The target is a single-strand nucleic acid binding transcription factor from Bacilli, or possibly one domain of it: MRTLYDVQQLLKRFGIYVYIGKRIWDIELMMVELKKLHENGLIENDEYLPALLILKQEHRKEDEQTKE

The starting binder is a nanobody of 125 residues: QVQLQESGGGLVQPGGSLRLSCAASGFTSDYSVYSWVRQAPGEGREWVSYIFAFTDSKYYADSVKGRFTIARDNVKNTLYLLMDSLKSDDTAVYYCARGDLRNMRPDGVEGFDVWGQGTQVTVSS

Predicted starting complex, target first:
């Protein structure tokens, strides 16, 4: 698990397709969907935590580009 | 029934400041996104700022970065836009909007399903 693409593939295993077409919006939606999978017991910490870290890293990159 | 209501617009001199408020009623979900969008006379709608309900992350159009601040008060269910260092180019009707991330489009304007009626901001000497 290394990239935003890998998180997209994880979500696809559960029939979740995130493709708004704007990177920050895709990241935000993926974070919500990933949380729901974990809360519902469909993924455990060994999948959840690496995916969440990737989403947070990508989110920080987008925040850095929009900082004043 | 109006679910979003803007206030705080007015006439201000260049370099001045205004605070816009948007009273929201109804439920907020993790999928919710709130936005300020403006429309100058004879122009299309231009997004100004977004705030995401799940992360509380804030984003700004390049034209307003460093001058405008979006904020949300979850207790009052109110969205704010703090506008500093106003310029004549900021003259527009300002709308607040709410959308659902699952329905959003790449342009950042389509997919908002609840809109306020707008408040006029005029920056003129």

The site is mostly helical. Target residues I24, W25, L29, M31 and V32, with I20 in a loop, offer nonpolar surface, while E28, E33, K35, K36, E39, H59 and D63 offer charges and hydrogen bonds. The nanobody's CDR1 loop lies near target V32, CDR2 runs past E28 toward D63, and CDR3 meets I20 and W25. Numbering is sequential along each chain, not by an antibody scheme.

All structures and effects here come from comparing computed models, and none is measured. Each round alters the template, the best design so far.

Round 1 makes F52M/F112I and is predicted to weaken binding. In CDR2, methionine keeps the contacts of F52 with target W25 and E28. In CDR3, isoleucine loses the contact of F112 with target W25. Aromatic rings may cover this tryptophan better, but the two substitutions cannot be judged separately.

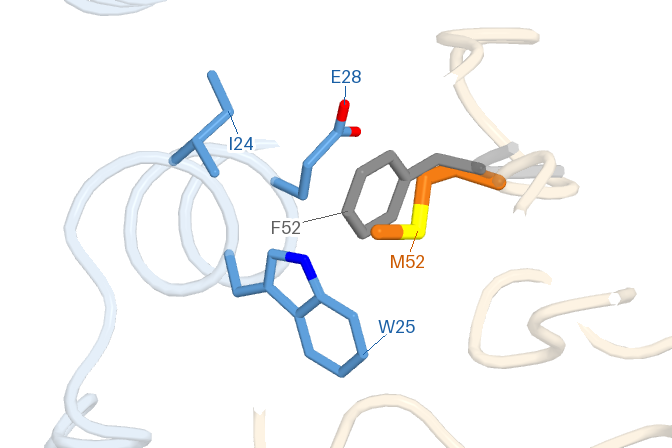
F52M is shown with the old side chain in gray, the new one in orange, and target I24, W25 and E28 in blue. Each close-up shows one of several predicted models, with close polar atoms joined by dashes; some don't hold up in repeat predictions, and the text doesn't count them.

Round 2, F52L/L101F, scores below the template. Binder F52 and CDR3 residue L101 both rest against target W25 and E28, and L101 also reaches target L29. With ring and branched chain exchanged, the binder cannot be placed reliably. Overall composition is unchanged, which suggests that shape matters at one or both positions.

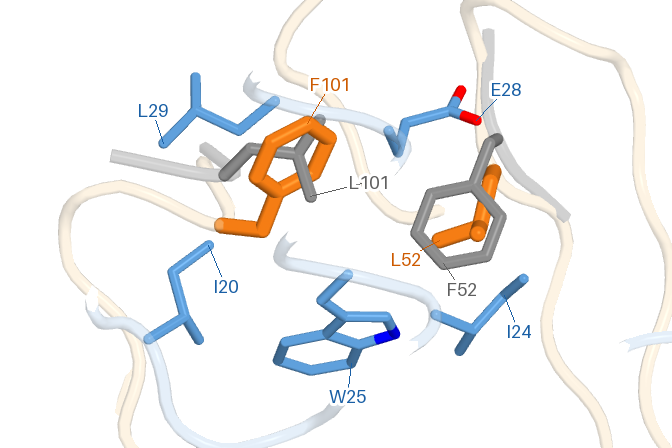
F52L/L101F appears with target I20, I24, W25, E28 and L29.

In round 3, G108L is predicted to strengthen binding. This CDR3 glycine only grazes target W25, whereas leucine lies against it, plausibly burying more of the indole ring. The gain comes although binder M104 loses its contact with target I20, and binder F112 its contact with target W25. G108L joins the template.

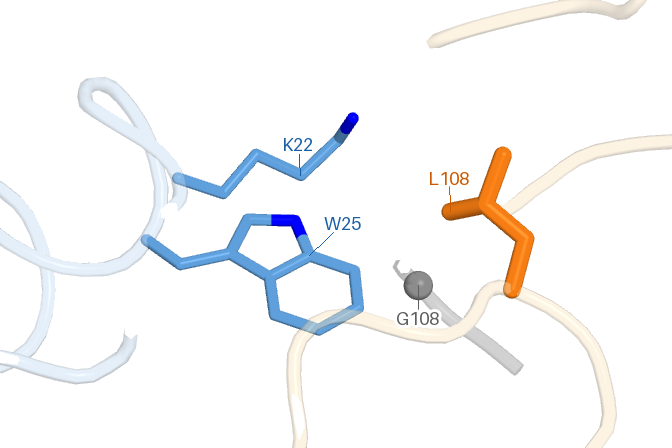
G108L is drawn beside target K22 and W25.

Round 4 introduces Y31K/L101V, which is predicted to be strongly deleterious. In CDR1, Y31 spreads over target L29, V32, E33 and K36 and hydrogen-bonds to E33, while binder L101 touches target I20, W25, E28 and L29. Lysine lacks the ring and valine has less reach, so both patches may suffer, though the variant's placement is too uncertain to tell.

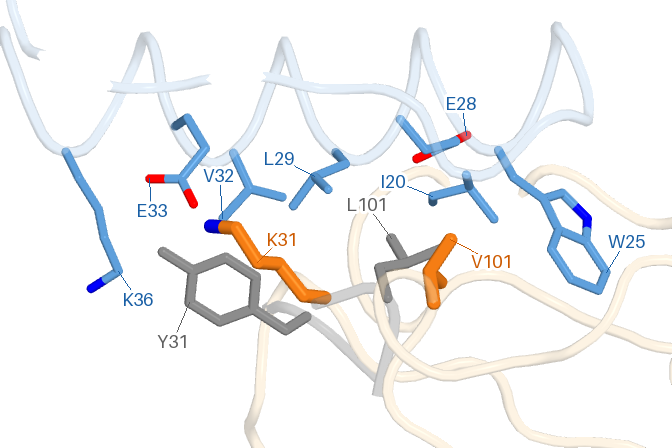
Y31K/L101V is laid onto the earlier design's pose, with target residues including W25, L29, V32 and E33.

Round 5, Y31E/L101D, scores far below the template. No dependable model of the complex emerges. The substitutions put acids where the old side chains meet target E33 and E28, so charge repulsion may add to the loss of nonpolar contact.

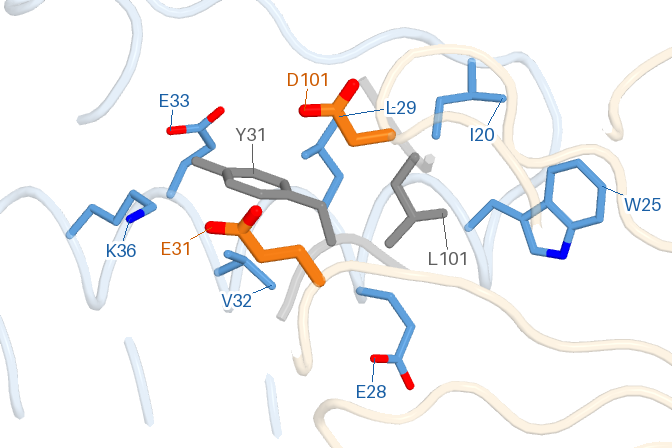
Y31E/L101D is overlaid on the earlier design's pose, with target residues including E28, L29, E33 and K36.

With Y31R/F54V, round 6 is predicted to diminish binding sharply. Besides removing the tyrosine, it shortens CDR2 residue F54, which covers target M31, V32 and K35. Arginine could in principle pair with target E33, but the binding geometry is unresolved. Neither charge has helped at binder position 31, although each has come with a second substitution.

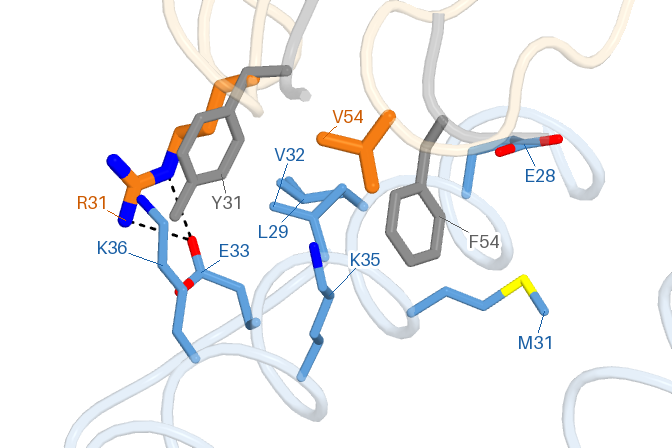
Y31R/F54V is shown among target residues including M31, V32, E33 and K35.

Round 7 makes S57Q/Y59N in CDR2 and is predicted to weaken binding. Glutamine keeps the serine's hydrogen bond to target H59 and adds one to target D63. Asparagine, however, makes no lasting contact, whereas Y59 leans on target I24 and hydrogen-bonds to D63. The new polar contact apparently does not make up for the tyrosine.

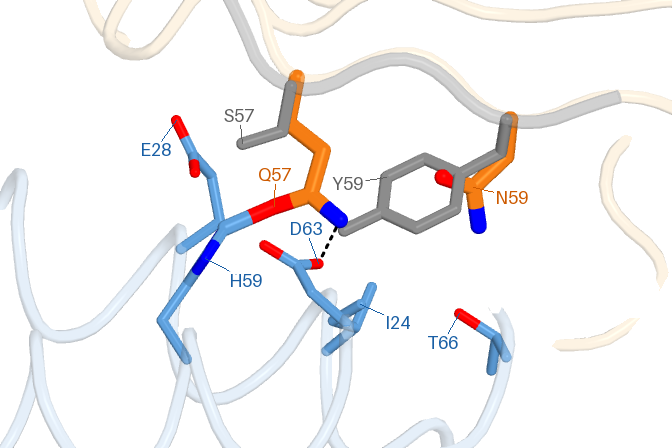
S57Q/Y59N appears with target I24, E28, H59, D63 and T66.

In round 8, the CDR2 pair F54L/K58T is predicted to be beneficial. Leucine retains the nonpolar contacts with target M31 and V32 while letting go of K35. Binder K58 has no consistent partner, but T58 forms a backbone hydrogen bond to target K67. Either substitution could account for the gain, and both enter the template alongside G108L.

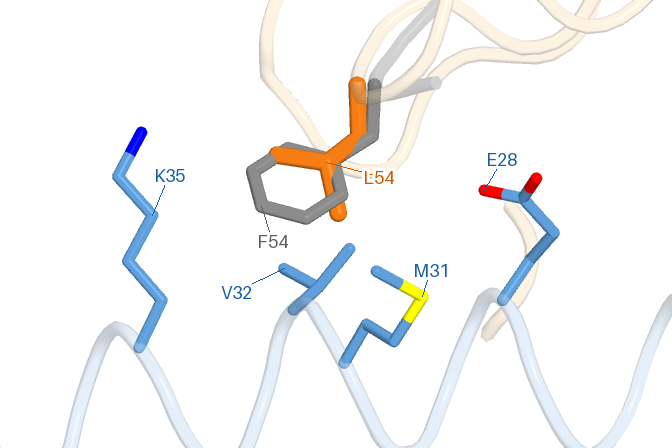
F54L is drawn with target E28, M31, V32 and K35.

Round 9, R105Q, is predicted to be neutral. Arginine and glutamine alike only brush target I20, so this CDR3 position seems peripheral and its charge of little consequence. The template keeps R105.

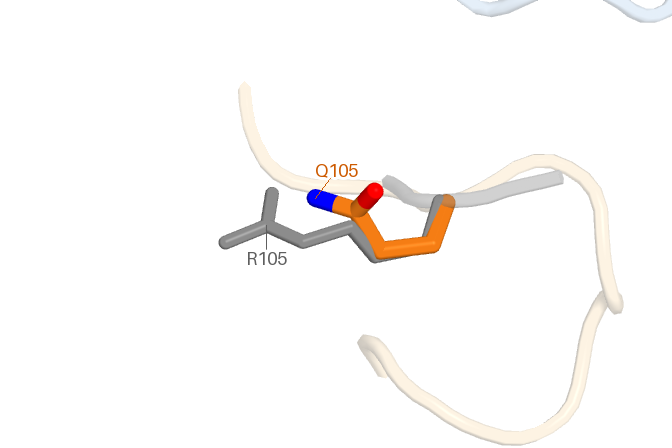
R105Q is shown with no target residue near enough to draw.

Round 10 combines D30M/Y59K and scores far below the template. In CDR1, methionine touches target V32, K35 and K36 but gives up the aspartate's salt bridge to K35. At binder position 59, lysine only skims the surface, losing the tyrosine's close contacts with target I24, D63 and K67 and its hydrogen bond to D63. Both losses may contribute.

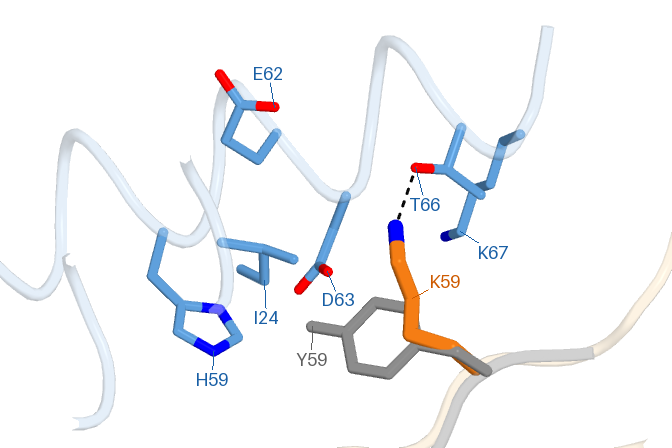
Y59K appears with target I24, H59, E62, D63, T66 and K67.

In round 11, Y31L alone is predicted to diminish binding. Leucine keeps the contact with target V32 but loses L29 and E33, including the hydrogen bond. A new salt bridge from binder R102 to target E33 does not restore the balance. Tyrosine probably suits this mixed surface because it supplies both a broad ring and a hydroxyl.

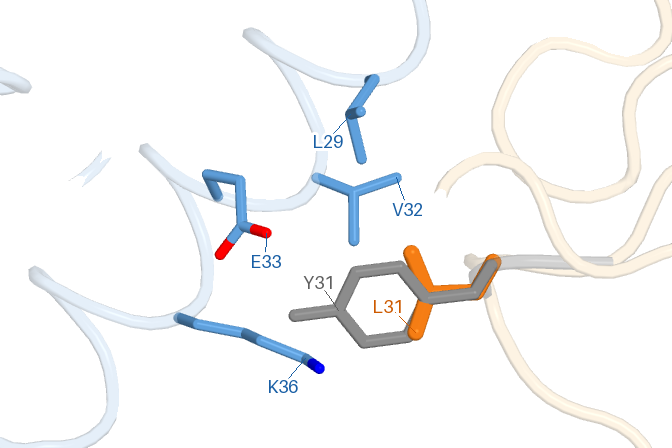
Y31L is shown beside target L29, V32, E33 and K36.

Round 12 makes F52Y, which is predicted to weaken binding greatly. In the template, F52 sits against target I24, W25 and E28, and with one added hydroxyl the binder no longer has a well-defined position. A reasonable inference is a snug site with little room for an extra polar group. A close fit to phenylalanine would also agree with the methionine and leucine variants.

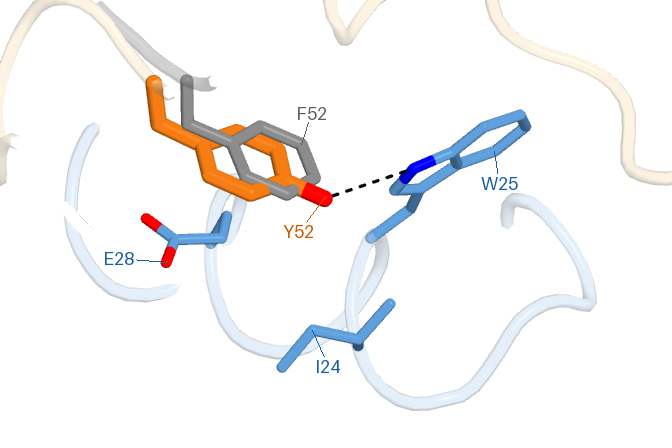
F52Y is drawn with target I24, W25 and E28.

Round 13, Y59L/L108F, is predicted to be strongly deleterious. Binder L59 still reaches target I24 but loses D63 and K67, and its side chain cannot hydrogen-bond. Binder F108 fails to keep the leucine's contacts with target K22 and W25, and binder Y50 loses a hydrogen bond to that tryptophan. A larger nonpolar side chain does not necessarily make more contact.

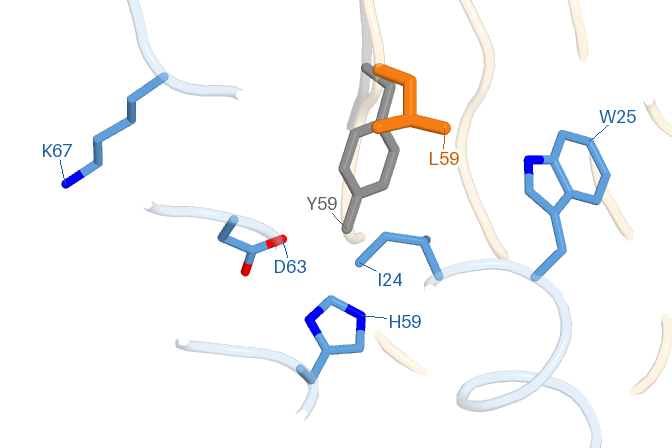
Y59L appears with target I24, W25, H59, D63 and K67.

In round 14, S32D/G99I is predicted to boost binding. Neither position, in CDR1 and CDR3 respectively, has a persistent target contact before or after, so direct contacts do not explain the result. The loops may settle differently: binder S57 gains a hydrogen bond to target E28, and binder R102 meets target L29. On the other hand, binder D30 nears the like charge of target E39, and packing is lost between binder Y50 and target W25, and between binder L108 and target K22. Both substitutions are carried forward.

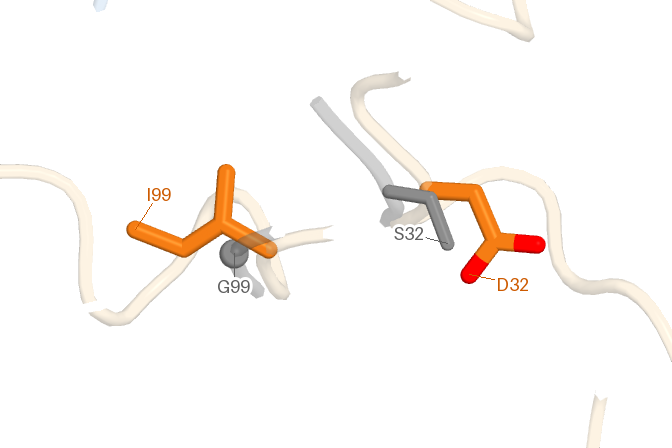
S32D/G99I is shown with no target residue within drawing range.

Round 15, T55I/S57K, scores far below the template. Both original CDR2 residues hydrogen-bond to target E28, and neither replacement does. Isoleucine touches target M31 and H59, while lysine forms a salt bridge with target D63 but loses the hydrogen bond to H59. Binder Y59 also switches its hydrogen bond from target D63 to E28. Small hydroxyl side chains seem to suit this acidic spot better, despite the new charge pair.

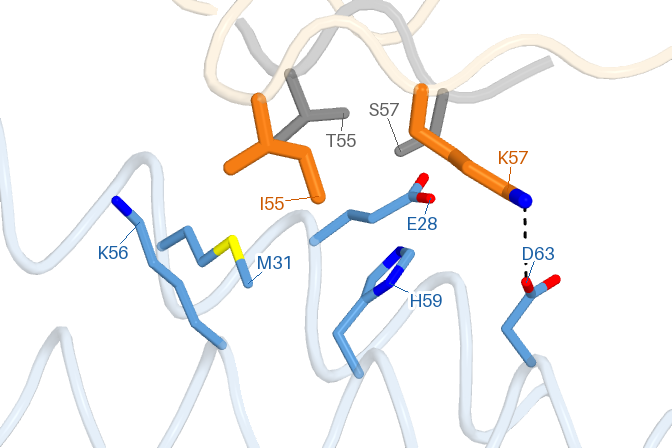
T55I/S57K is drawn with target E28, M31, K56, H59 and D63.

Round 16 introduces Y50W/R102Y and is predicted to diminish binding severely. In the template, Y50 of CDR2 hydrogen-bonds to target W25, and R102 of CDR3 lies against target L29. The new rings may crowd the interface, but without a trustworthy model of the complex this remains conjecture.

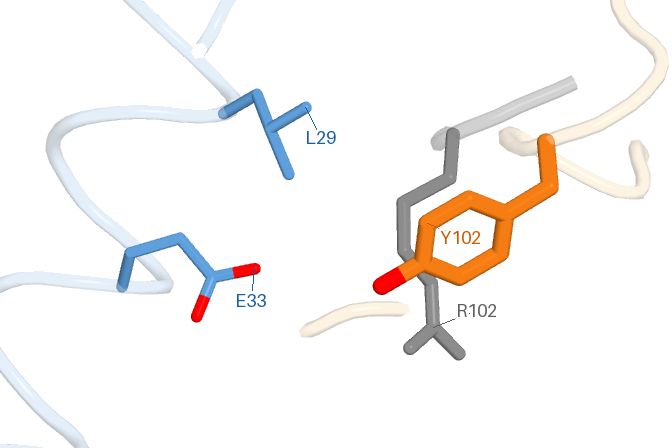
R102Y is laid onto the earlier design's pose, beside target L29 and E33.

The best design is that of round 14, which carries S32D/F54L/K58T/G99I/L108 from G108L and is predicted to bind far better than the start, with a confidently modelled interface: QVQLQESGGGLVQPGGSLRLSCAASGFTSDYDVYSWVRQAPGEGREWVSYIFALTDSTYYADSVKGRFTIARDNVKNTLYLLMDSLKSDDTAVYYCARIDLRNMRPDLVEGFDVWGQGTQVTVSS

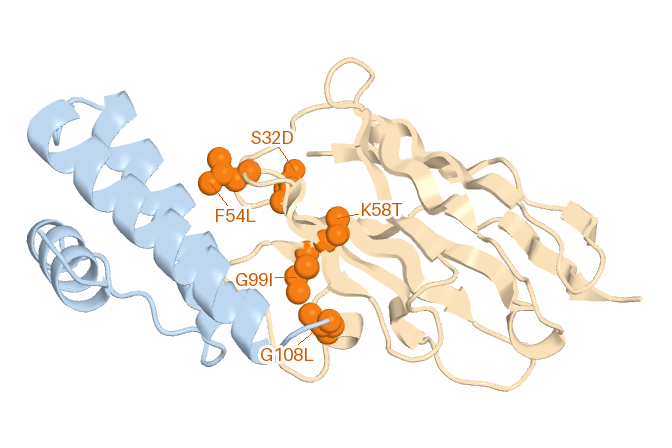
The whole final complex shows the target in pale blue, the binder in pale orange, and side chains that differ from the start as orange spheres.

For this target, the predictions favor well-fitted nonpolar side chains flanked by hydrogen bonds. On the binder, single substitutions support leucine at 108 against target W25, phenylalanine at 52 beside target E28, and tyrosine at 31 across target L29, V32 and E33.

Paired substitutions give less direct support for leucine at binder position 101 against target I20 and L29, and at 54 against target M31 and V32. They also favor keeping the binder's polar anchors: small hydroxyls at 55 and 57 for target E28, tyrosine at 59 for target I24 and D63, tyrosine at 50 for target W25, and aspartate at 30 for target K35. Binder D32 and I99 are favored together, apparently indirectly.

The predictions disfavor a hydroxyl on the ring at binder position 52, replacing the tyrosines at 31 and 59, shortening or charging 101, and giving up the hydrogen bonds to target E28 in exchange for bulk or a salt bridge elsewhere.